Substitutions in a minibinder designed against an Olsenella porci protein

The target was the DUF5648 domain-containing protein of Olsenella porci.

Target sequence: MFRLYNPNSGEHFYTNNAAERDHLVSVGWKSEGTGWTAPKTSKTPVYRLYNPNAGDHHYTTSAYERDSLVKAGWRDEGIGWYSDDAKGAPVYREYNPNATSGAHNFTTNKAEDEHLASVGWNQEGIAWYGVKR

Starting binder sequence: MSPEEVIDRFVEEAQRIFRMFRNASSRRELRRAARELRRFRREMRREFRRRGMPTNFAEALMRYLEGLRRRAEQ

Predicted starting complex, target first:
Amino acid sequence: MFRLYNPNSGEHFYTNNAAERDHLVSVGWKSEGTGWTAPKTSKTPVYRLYNPNAGDHHYTTSAYERDSLVKAGWRDEGIGWYSDDAKGAPVYREYNPNATSGAHNFTTNKAEDEHLASVGWNQEGIAWYGVKR
Amino acid sequence: MSPEEVIDRFVEEAQRIFRMFRNASSRRELRRAARELRRFRREMRREFRRRGMPTNFAEALMRYLEGLRRRAEQ
């Protein structure tokens, strides 16, 4: 999984698609490397949604939340990746209450999770799982 | 009330607020829509916290409506 950072908006964007990563880099996003390894498929898809009002994204394992956000006006961008059903490596979610775009960060690095908490982010627990390395 | 019913209620309210912004044709109507959005934010945050529901869904719904408000006020 690749993490990209938009220095103009503050958004962290996540994809397993190298062409998407390379395109975003070509238009000014900063590649922040690989965050975790997603399985090729599982029983737990992670859905990606796009907010046309702000241009940011949201990620969820809940089909009910996906459908509810679509009903509210978000655009469904399909399955972005899958969670590891064997729960190999926890991916932690953090929320920046001061952000207007790209308010969430996702990391397997517990030290990053704790650091973000120390600088004012809300730790929101485990979002999904990557494959254990 | 089930978590799905709570989500449905707030999605319906969000759609109503969306229509208030879309249909606003004056500064007065925009201010009214903005007041409704502030009330909605307080109520949704309170209710999701009280019930231990996922805050990331509520945050996503708020980001959508806040973006709409900003566009309407340009």

All structures and effects on binding were computed, not measured.

1. In the binder's third helix, Arg70Thr/Arg71His replaced an arginine that grazed target Ala54 and Thr100 and another that hydrogen-bonded to the backbone of target Pro52 and lay against Asn53. The variant was predicted to impair binding. It could not be placed reliably, perhaps because histidine lacked the reach for that backbone bond.

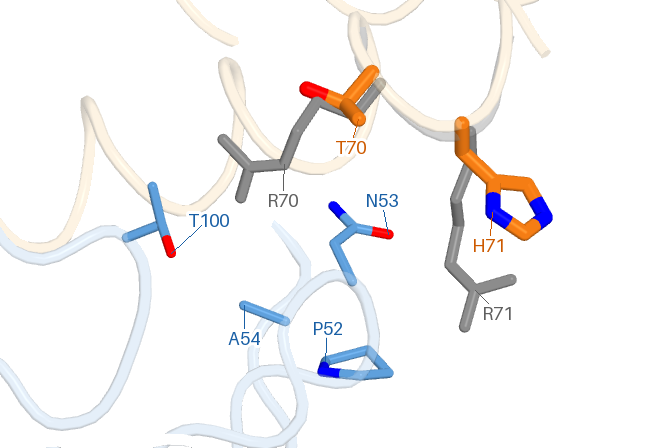
Arg70Thr/Arg71His near target Pro52, Asn53, Ala54 and Thr100, with old side chains gray, new ones orange and target residues blue. Each close-up shows one of several predicted models, with close polar atoms joined by dashes; the text follows the consensus of the predictions, so the two can differ.

2. Phe57Trp/Arg70Gln altered the same peripheral arginine and a third-helix ring resting on target Glu65, Ser68 and Leu69. Predicted binding was essentially unchanged, and the starting design remained the running best. Tryptophan kept that packing and hydrogen-bonded to target Ser68, suggesting room for a larger ring.

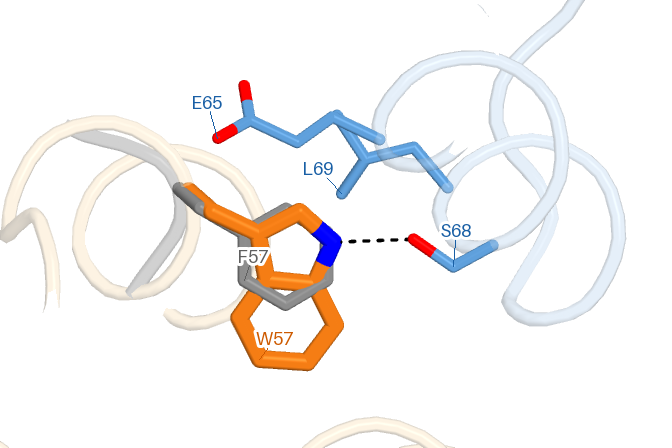
Phe57Trp beside target Glu65, Ser68 and Leu69.

3. Arg63Asp/Arg71Ser removed binder Arg63's salt bridge to target Asp56 and hydrogen bond to the target His57 backbone, along with Arg71's bond to target Pro52. The pair was expected to reduce affinity. No dependable complex emerged; an aspartate facing target Asp56 may have been repelled, and serine may have been too short.

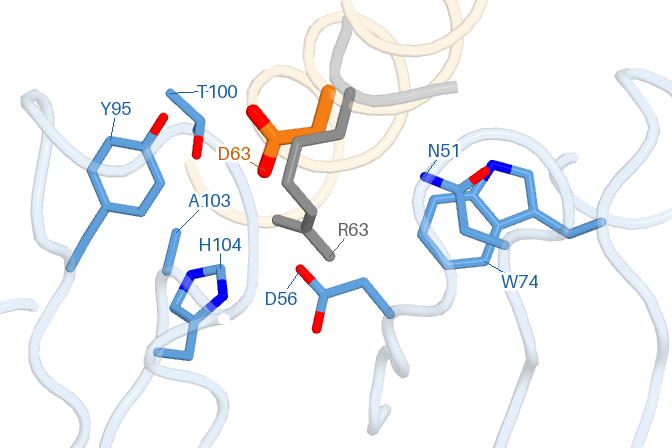
Arg63Asp near target Asn51, Asp56 and His104.

4. Asn56Ser/Tyr64Phe changed two third-helix residues: Asn56, which lay against target His58 and Arg93, and Tyr64, which sat among target Pro52, Asn53, Ala72, Gly73 and Trp74. This variant was predicted to improve binding and became the running best. Serine hydrogen-bonded to target Arg93, while phenylalanine retained the tyrosine's contacts. The largely nonpolar pocket may have had no use for a hydroxyl, although either substitution could have supplied the gain.

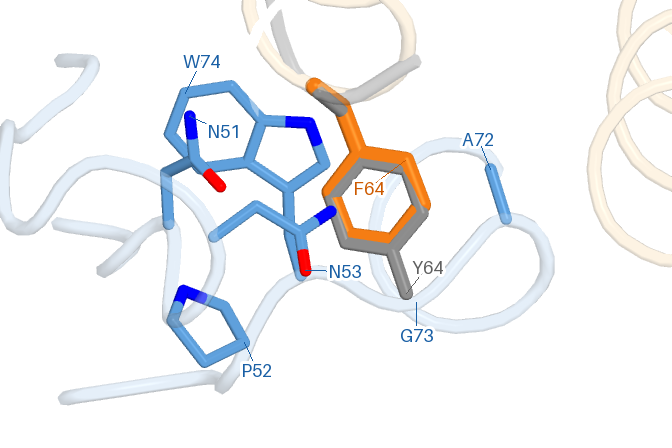
Tyr64Phe among target Pro52, Asn53, Ala72, Gly73 and Trp74.

5. Glu4Arg/Ala14Ser/Pro54Asp/Arg71Lys followed. In the first helix, Glu4 rested on target Tyr64 and Ala14 had no steady partner; nor did Pro54, in a loop, while Arg71 bonded to target Pro52. The combination was expected to enhance affinity and was carried forward. Arg4 and Lys71 preserved their predecessors' contacts, and Ser14 brushed target Ala72. Asp54 formed a salt bridge with target Arg93, which lost its bond to binder Ser56. The new charge pair was a plausible contributor, but was not tested alone.

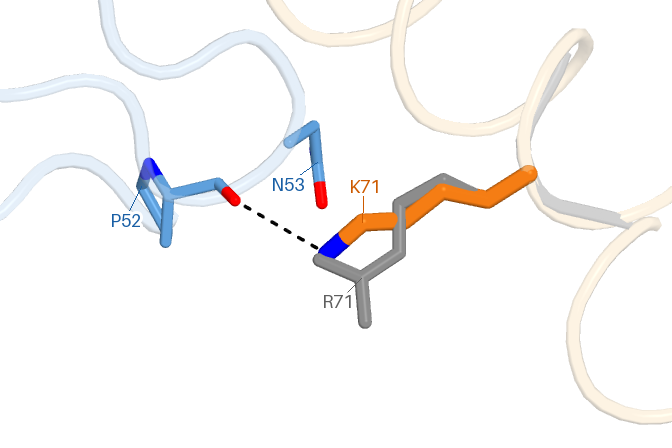
Arg71Lys beside target Pro52 and Asn53.

6. Arg4Glu/Phe64Tyr restored two starting residues, replacing the arginine on target Tyr64 and the phenylalanine in the target Pro52–Trp74 pocket. The reversion was predicted to impair binding. Both positions kept their partners, so contacts did not explain the loss. Burying a hydroxyl may have been costly, or arginine may have suited the tyrosine ring better than glutamate.

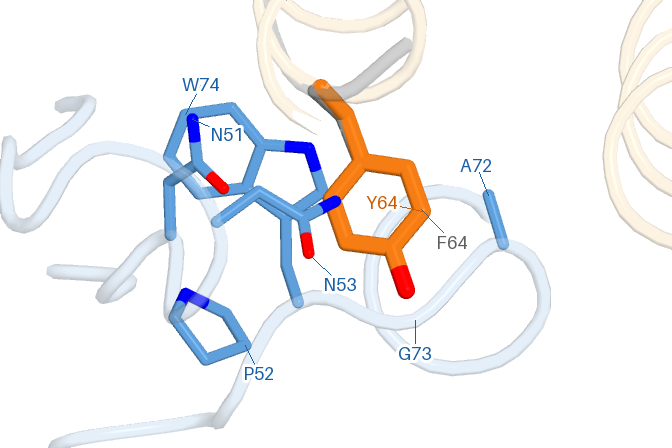
Phe64Tyr among target Pro52, Asn53 and Trp74.

7. Ser56Leu/Ala60Val enlarged two small third-helix residues, one against target Arg93 and the other against target His58, Leu69 and Trp74. A large reduction in affinity was expected. The model found no convincing arrangement of the two proteins, suggesting that one or both branched side chains crowded a closely fitted surface.

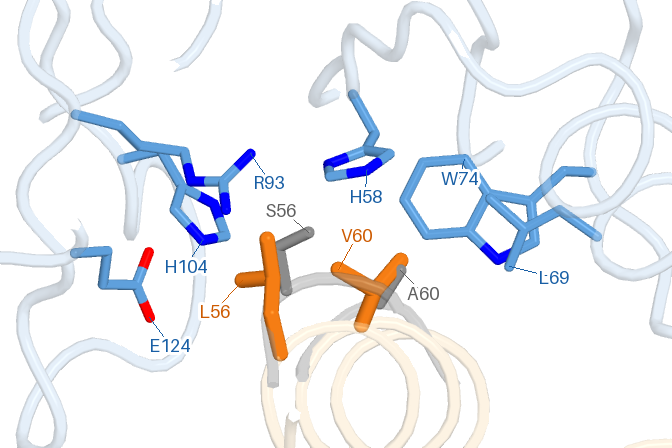
Ser56Leu/Ala60Val near target His58, Leu69, Trp74 and Arg93.

8. Arg4Asp/Ile7Leu/Asp8Thr/Phe57Tyr changed the first-helix residues that packed against target Tyr64 (Arg4, Ile7) or hydrogen-bonded to it (Asp8), together with the ring over target Leu69. Binding was predicted to be severely impaired. The binder's position became uncertain, and disturbance around target Tyr64 could not be separated from the effect of the added hydroxyl.

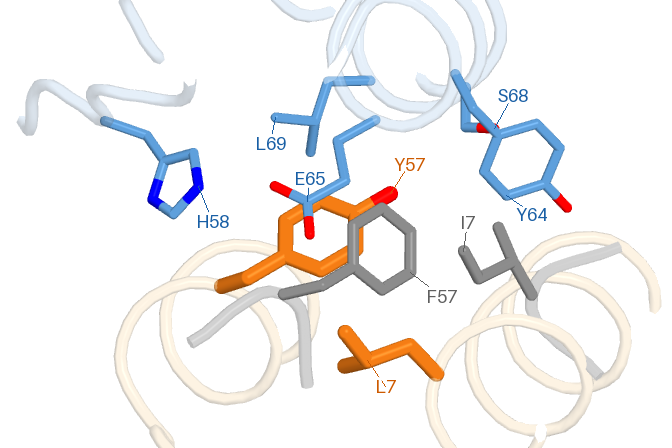
Phe57Tyr and Ile7Leu near target Tyr64, Glu65, Ser68 and Leu69.

9. Arg41Tyr/Glu59Thr replaced a second-helix arginine that skimmed target Pro97 and a third-helix glutamate that lay against target Tyr95 and His104, hydrogen-bonding to the latter close to target Glu124. Expected affinity hardly moved, and the running best stood. Tyr41 just reached target Tyr95, and Thr59 kept the packing without the bond. Relief of repulsion from target Glu124 may have offset that loss.

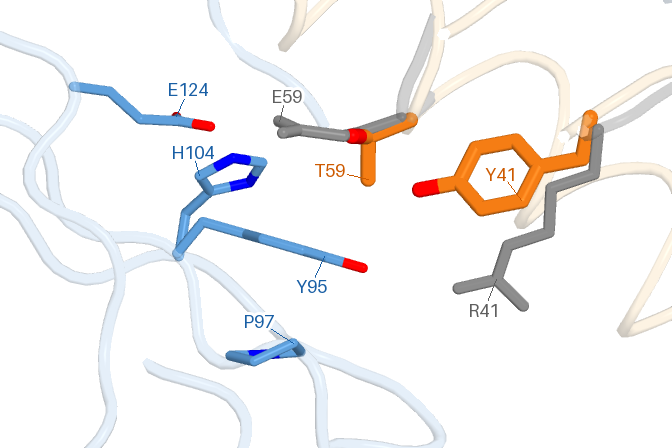
Arg41Tyr/Glu59Thr near target Tyr95, Pro97, His104 and Glu124.

10. Thr55Pro/Arg63Ala removed Thr55's hydrogen bond to target Glu124 and Arg63's polar links to target Asp56, His57 and His104. The variant was predicted to improve binding greatly and became the running best. Pro55 only grazed target Arg93 and Glu124, the Ala63 backbone bonded to target Asn51, and binder Ser56 now bonded to target His58. Proline may have stabilized the start of the third helix, or alanine may have let that helix seat better. Either way, the salt bridge was dispensable in this combination.

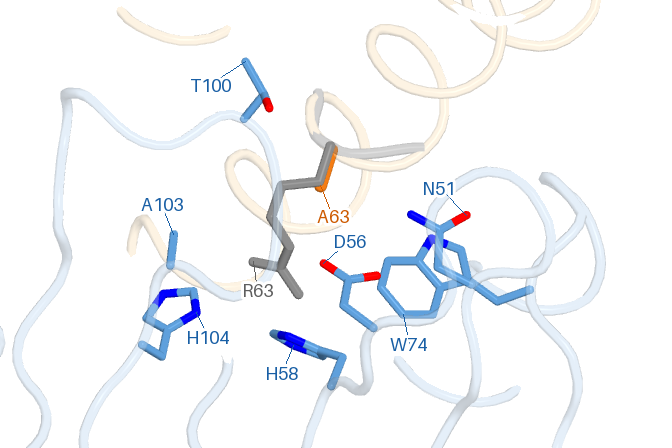
Arg63Ala near target Asn51, Asp56 and His104.

11. Arg4Glu/Ser56Asn/Phe57Leu/Glu59His altered the binder's contacts with target Tyr64, His58, the Glu65–Leu69 patch and His104, respectively. These substitutions were expected to reduce affinity sharply. With no trustworthy structure to inspect, the loss could not be assigned, though disturbing several neighbors in the third helix probably contributed.

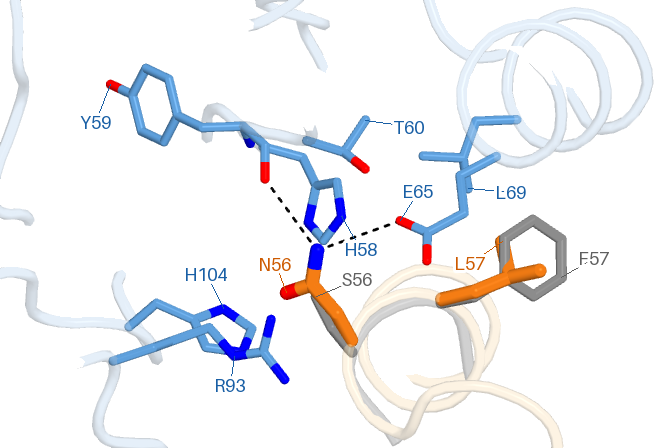
Ser56Asn and Phe57Leu near target His58, Glu65, Leu69 and Arg93.

12. Glu36Ala/Phe40Trp/Phe57Leu/Glu59His changed two second-helix residues without steady target contacts, plus the ring on target Glu65, Ser68 and Leu69 and the glutamate bonded to target His104. Impaired binding was predicted. The second-helix positions stayed out of contact, Leu57 no longer reached target Ser68, and His59 packed without the hydrogen bond. Binder Ser56 and Ala63 also lost their bonds, consistent with a less well seated helix.

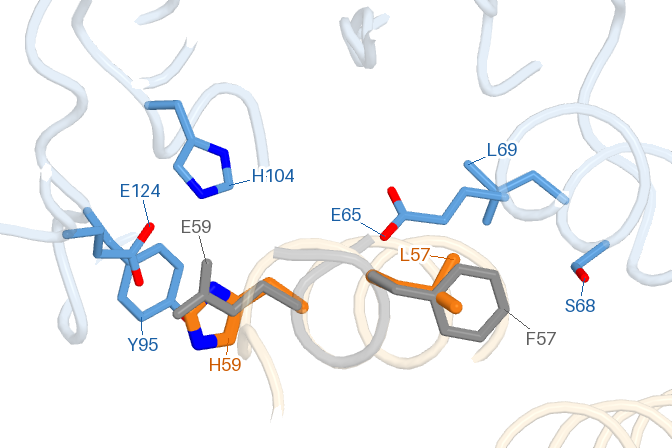
Phe57Leu and Glu59His near target Ser68, Leu69, Tyr95 and His104.

13. Glu59Leu/Gly67Asn replaced that glutamate and a third-helix glycine lying just within reach of target Asn53. Affinity was expected to fall steeply. Leu59 retained only target Tyr95, while Asn67 pressed against target Asn53 and Ala54. The bonds from binder Ser56 and Ala63 disappeared, suggesting that added bulk displaced the helix, although losing target His104 may also have mattered.

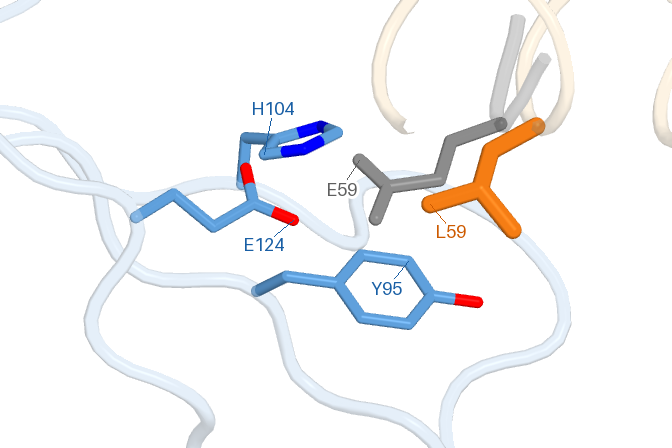
Glu59Leu near target Tyr95, His104 and Glu124.

14. Ala60Gly/Glu73Met removed the methyl group nestled against target His58, Leu69 and Trp74 and changed a residue with no lasting target contact. Predicted binding was much the same, so the variant was not adopted. Met73 made no steady contact either. Gly60 lost the packing but kept the backbone bond to target Trp74, and new bonds from binder Ser56 and Phe57 to target Glu65 may have compensated.

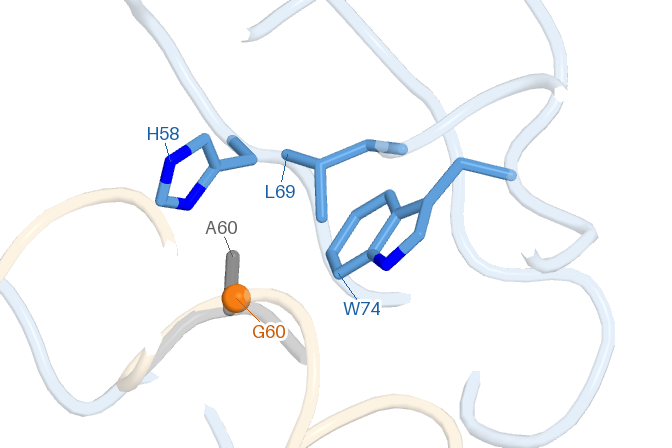
Ala60Gly beside target His58, Leu69 and Trp74.

15. Arg4Met/Ala63Asn exchanged the arginine on target Tyr64 and the alanine whose backbone bonded to target Asn51. This pair was predicted to impair binding. Methionine maintained the packing, but Asn63 only brushed target Asn51, Asp56 and Ala103. Both its backbone bond and that of binder Ala60 to target Trp74 were absent, so the larger side chain may have held the helix away.

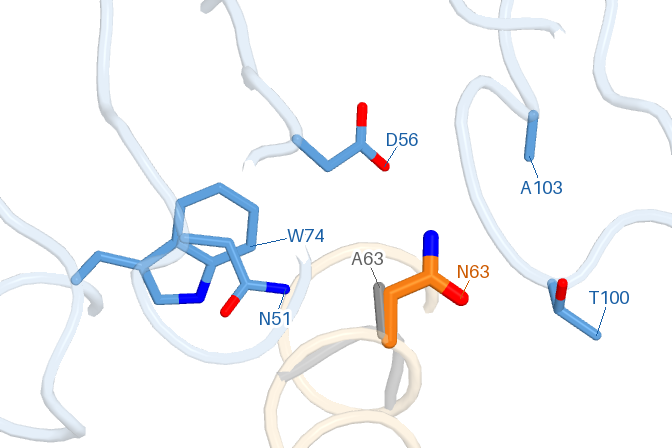
Ala63Asn near target Asn51, Asp56, Trp74 and Ala103.

16. Asp8Leu/Gln15Asp/Ser56Asn/Glu59Val replaced residues that hydrogen-bonded to target Tyr64, the Lys71 backbone, His58 and His104, respectively. The variant was expected to reduce affinity substantially. Asn56 kept its bond and added contacts with target Tyr59 and Arg93, but Leu8 made only glancing contact, Asp15 had no steady partner, and Val59 merely packed. Since Thr59 had been tolerated without the bond, the lost first-helix anchors were plausible causes.

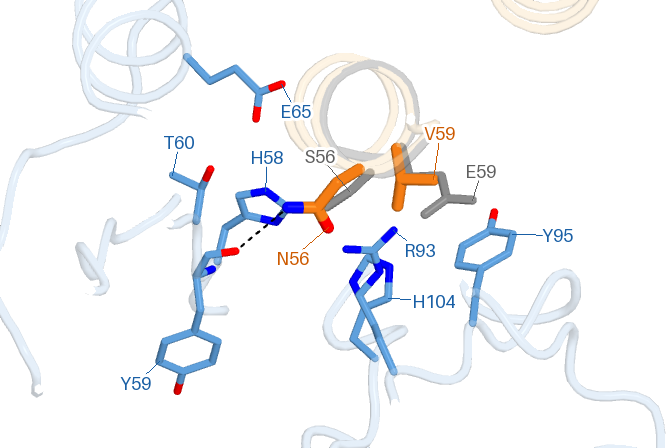
Ser56Asn and Glu59Val near target His58, Tyr59, Arg93, Tyr95 and His104.

17. Phe64Tyr/Gly67Asn changed the ring in the target Pro52–Trp74 pocket and the glycine near target Asn53. The prediction was of greatly impaired binding. Tyrosine kept the pocket contacts, and asparagine packed against target Asn53 and Ala54 and bonded to the Thr100 backbone. As in variant 13, however, binder Ala63 lost its bond to target Asn51, again suggesting that bulk at position 67 hindered close approach. The hydroxyl may have added to the cost.

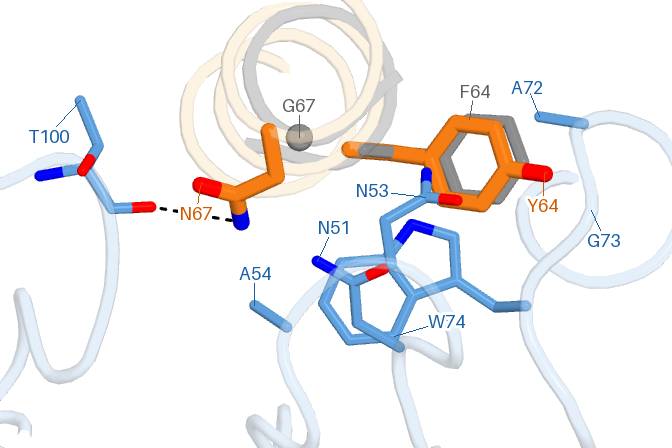
Phe64Tyr/Gly67Asn near target Asn51, Asn53, Ala54, Trp74 and Thr100.

18. Arg4Lys/Pro55Met/Phe57Gln/Arg70Lys altered the arginine on target Tyr64, the proline near target Arg93 and Glu124, the ring over target Leu69, and Arg70, by then hydrogen-bonded to target Thr100. A marked drop in affinity was expected. Both lysines and the methionine kept their predecessors' partners, whereas Gln57 touched only target Glu65. Uncovering the hydrophobic target Leu69 was a likely cause, possibly alongside the loss of proline's rigidity.

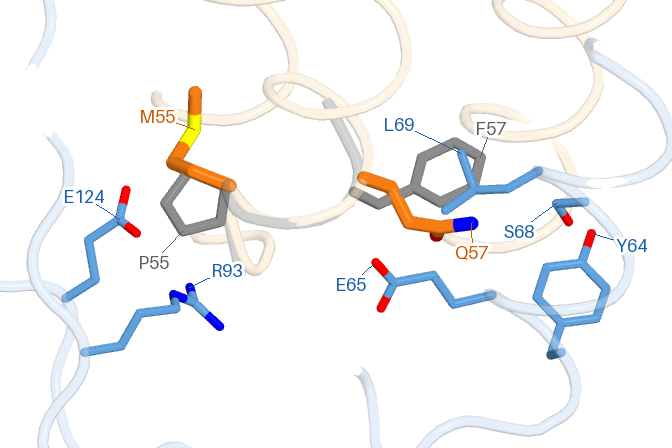
Phe57Gln and Pro55Met near target Glu65, Ser68, Leu69, Arg93 and Glu124.

The best design overall was variant 10, carrying Glu4Arg/Ala14Ser/Pro54Asp/Thr55Pro/Asn56Ser/Arg63Ala/Tyr64Phe/Arg71Lys. Its interface was modelled with confidence, and it was predicted to bind far better than the starting design.

Final binder sequence: MSPREVIDRFVEESQRIFRMFRNASSRRELRRAARELRRFRREMRREFRRRGMDPSFAEALMAFLEGLRRKAEQ

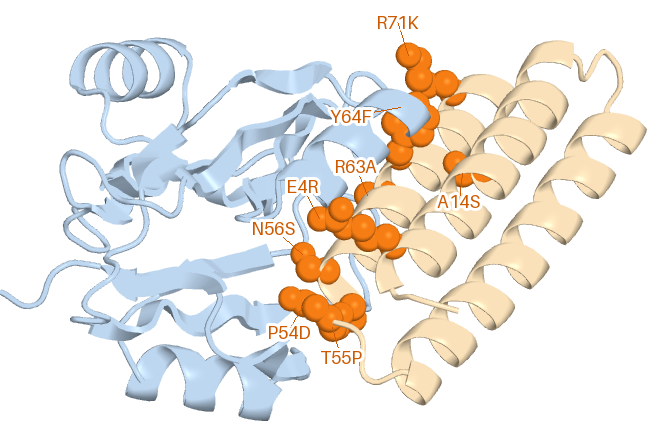
The whole final complex, with the target pale blue, the binder pale orange and side chains differing from the start as orange spheres.

The predictions favored a closely seated third helix with two aromatic anchors: phenylalanine or tryptophan at binder position 57, over target Glu65, Ser68 and Leu69, and phenylalanine at 64, in the target Pro52–Trp74 pocket. Around these they favored small residues, namely Ser56, alanine or glycine at 60, Ala63 and Gly67, with Pro55 at the start of the helix. Polar support came from binder Asp54 opposite target Arg93, glutamate or threonine at 59 beside target His104, Arg70 at target Thr100, and a long basic residue at 71 near target Asn53. In the first helix, the favored set was Arg4, Ile7 and Asp8 around target Tyr64, Val11 on target Ser68, and Gln15 at the target Lys71 backbone.

The predictions disfavored variants with added bulk at binder positions 56, 60, 63 or 67, an acid at 63, leucine, glutamine or tyrosine at 57, a return to tyrosine at 64, or loss of the first helix's hydrogen bonds. Because substitutions were always made in combination, these preferences remained inferences, but together they suggested that close fit mattered more than additional side-chain contacts.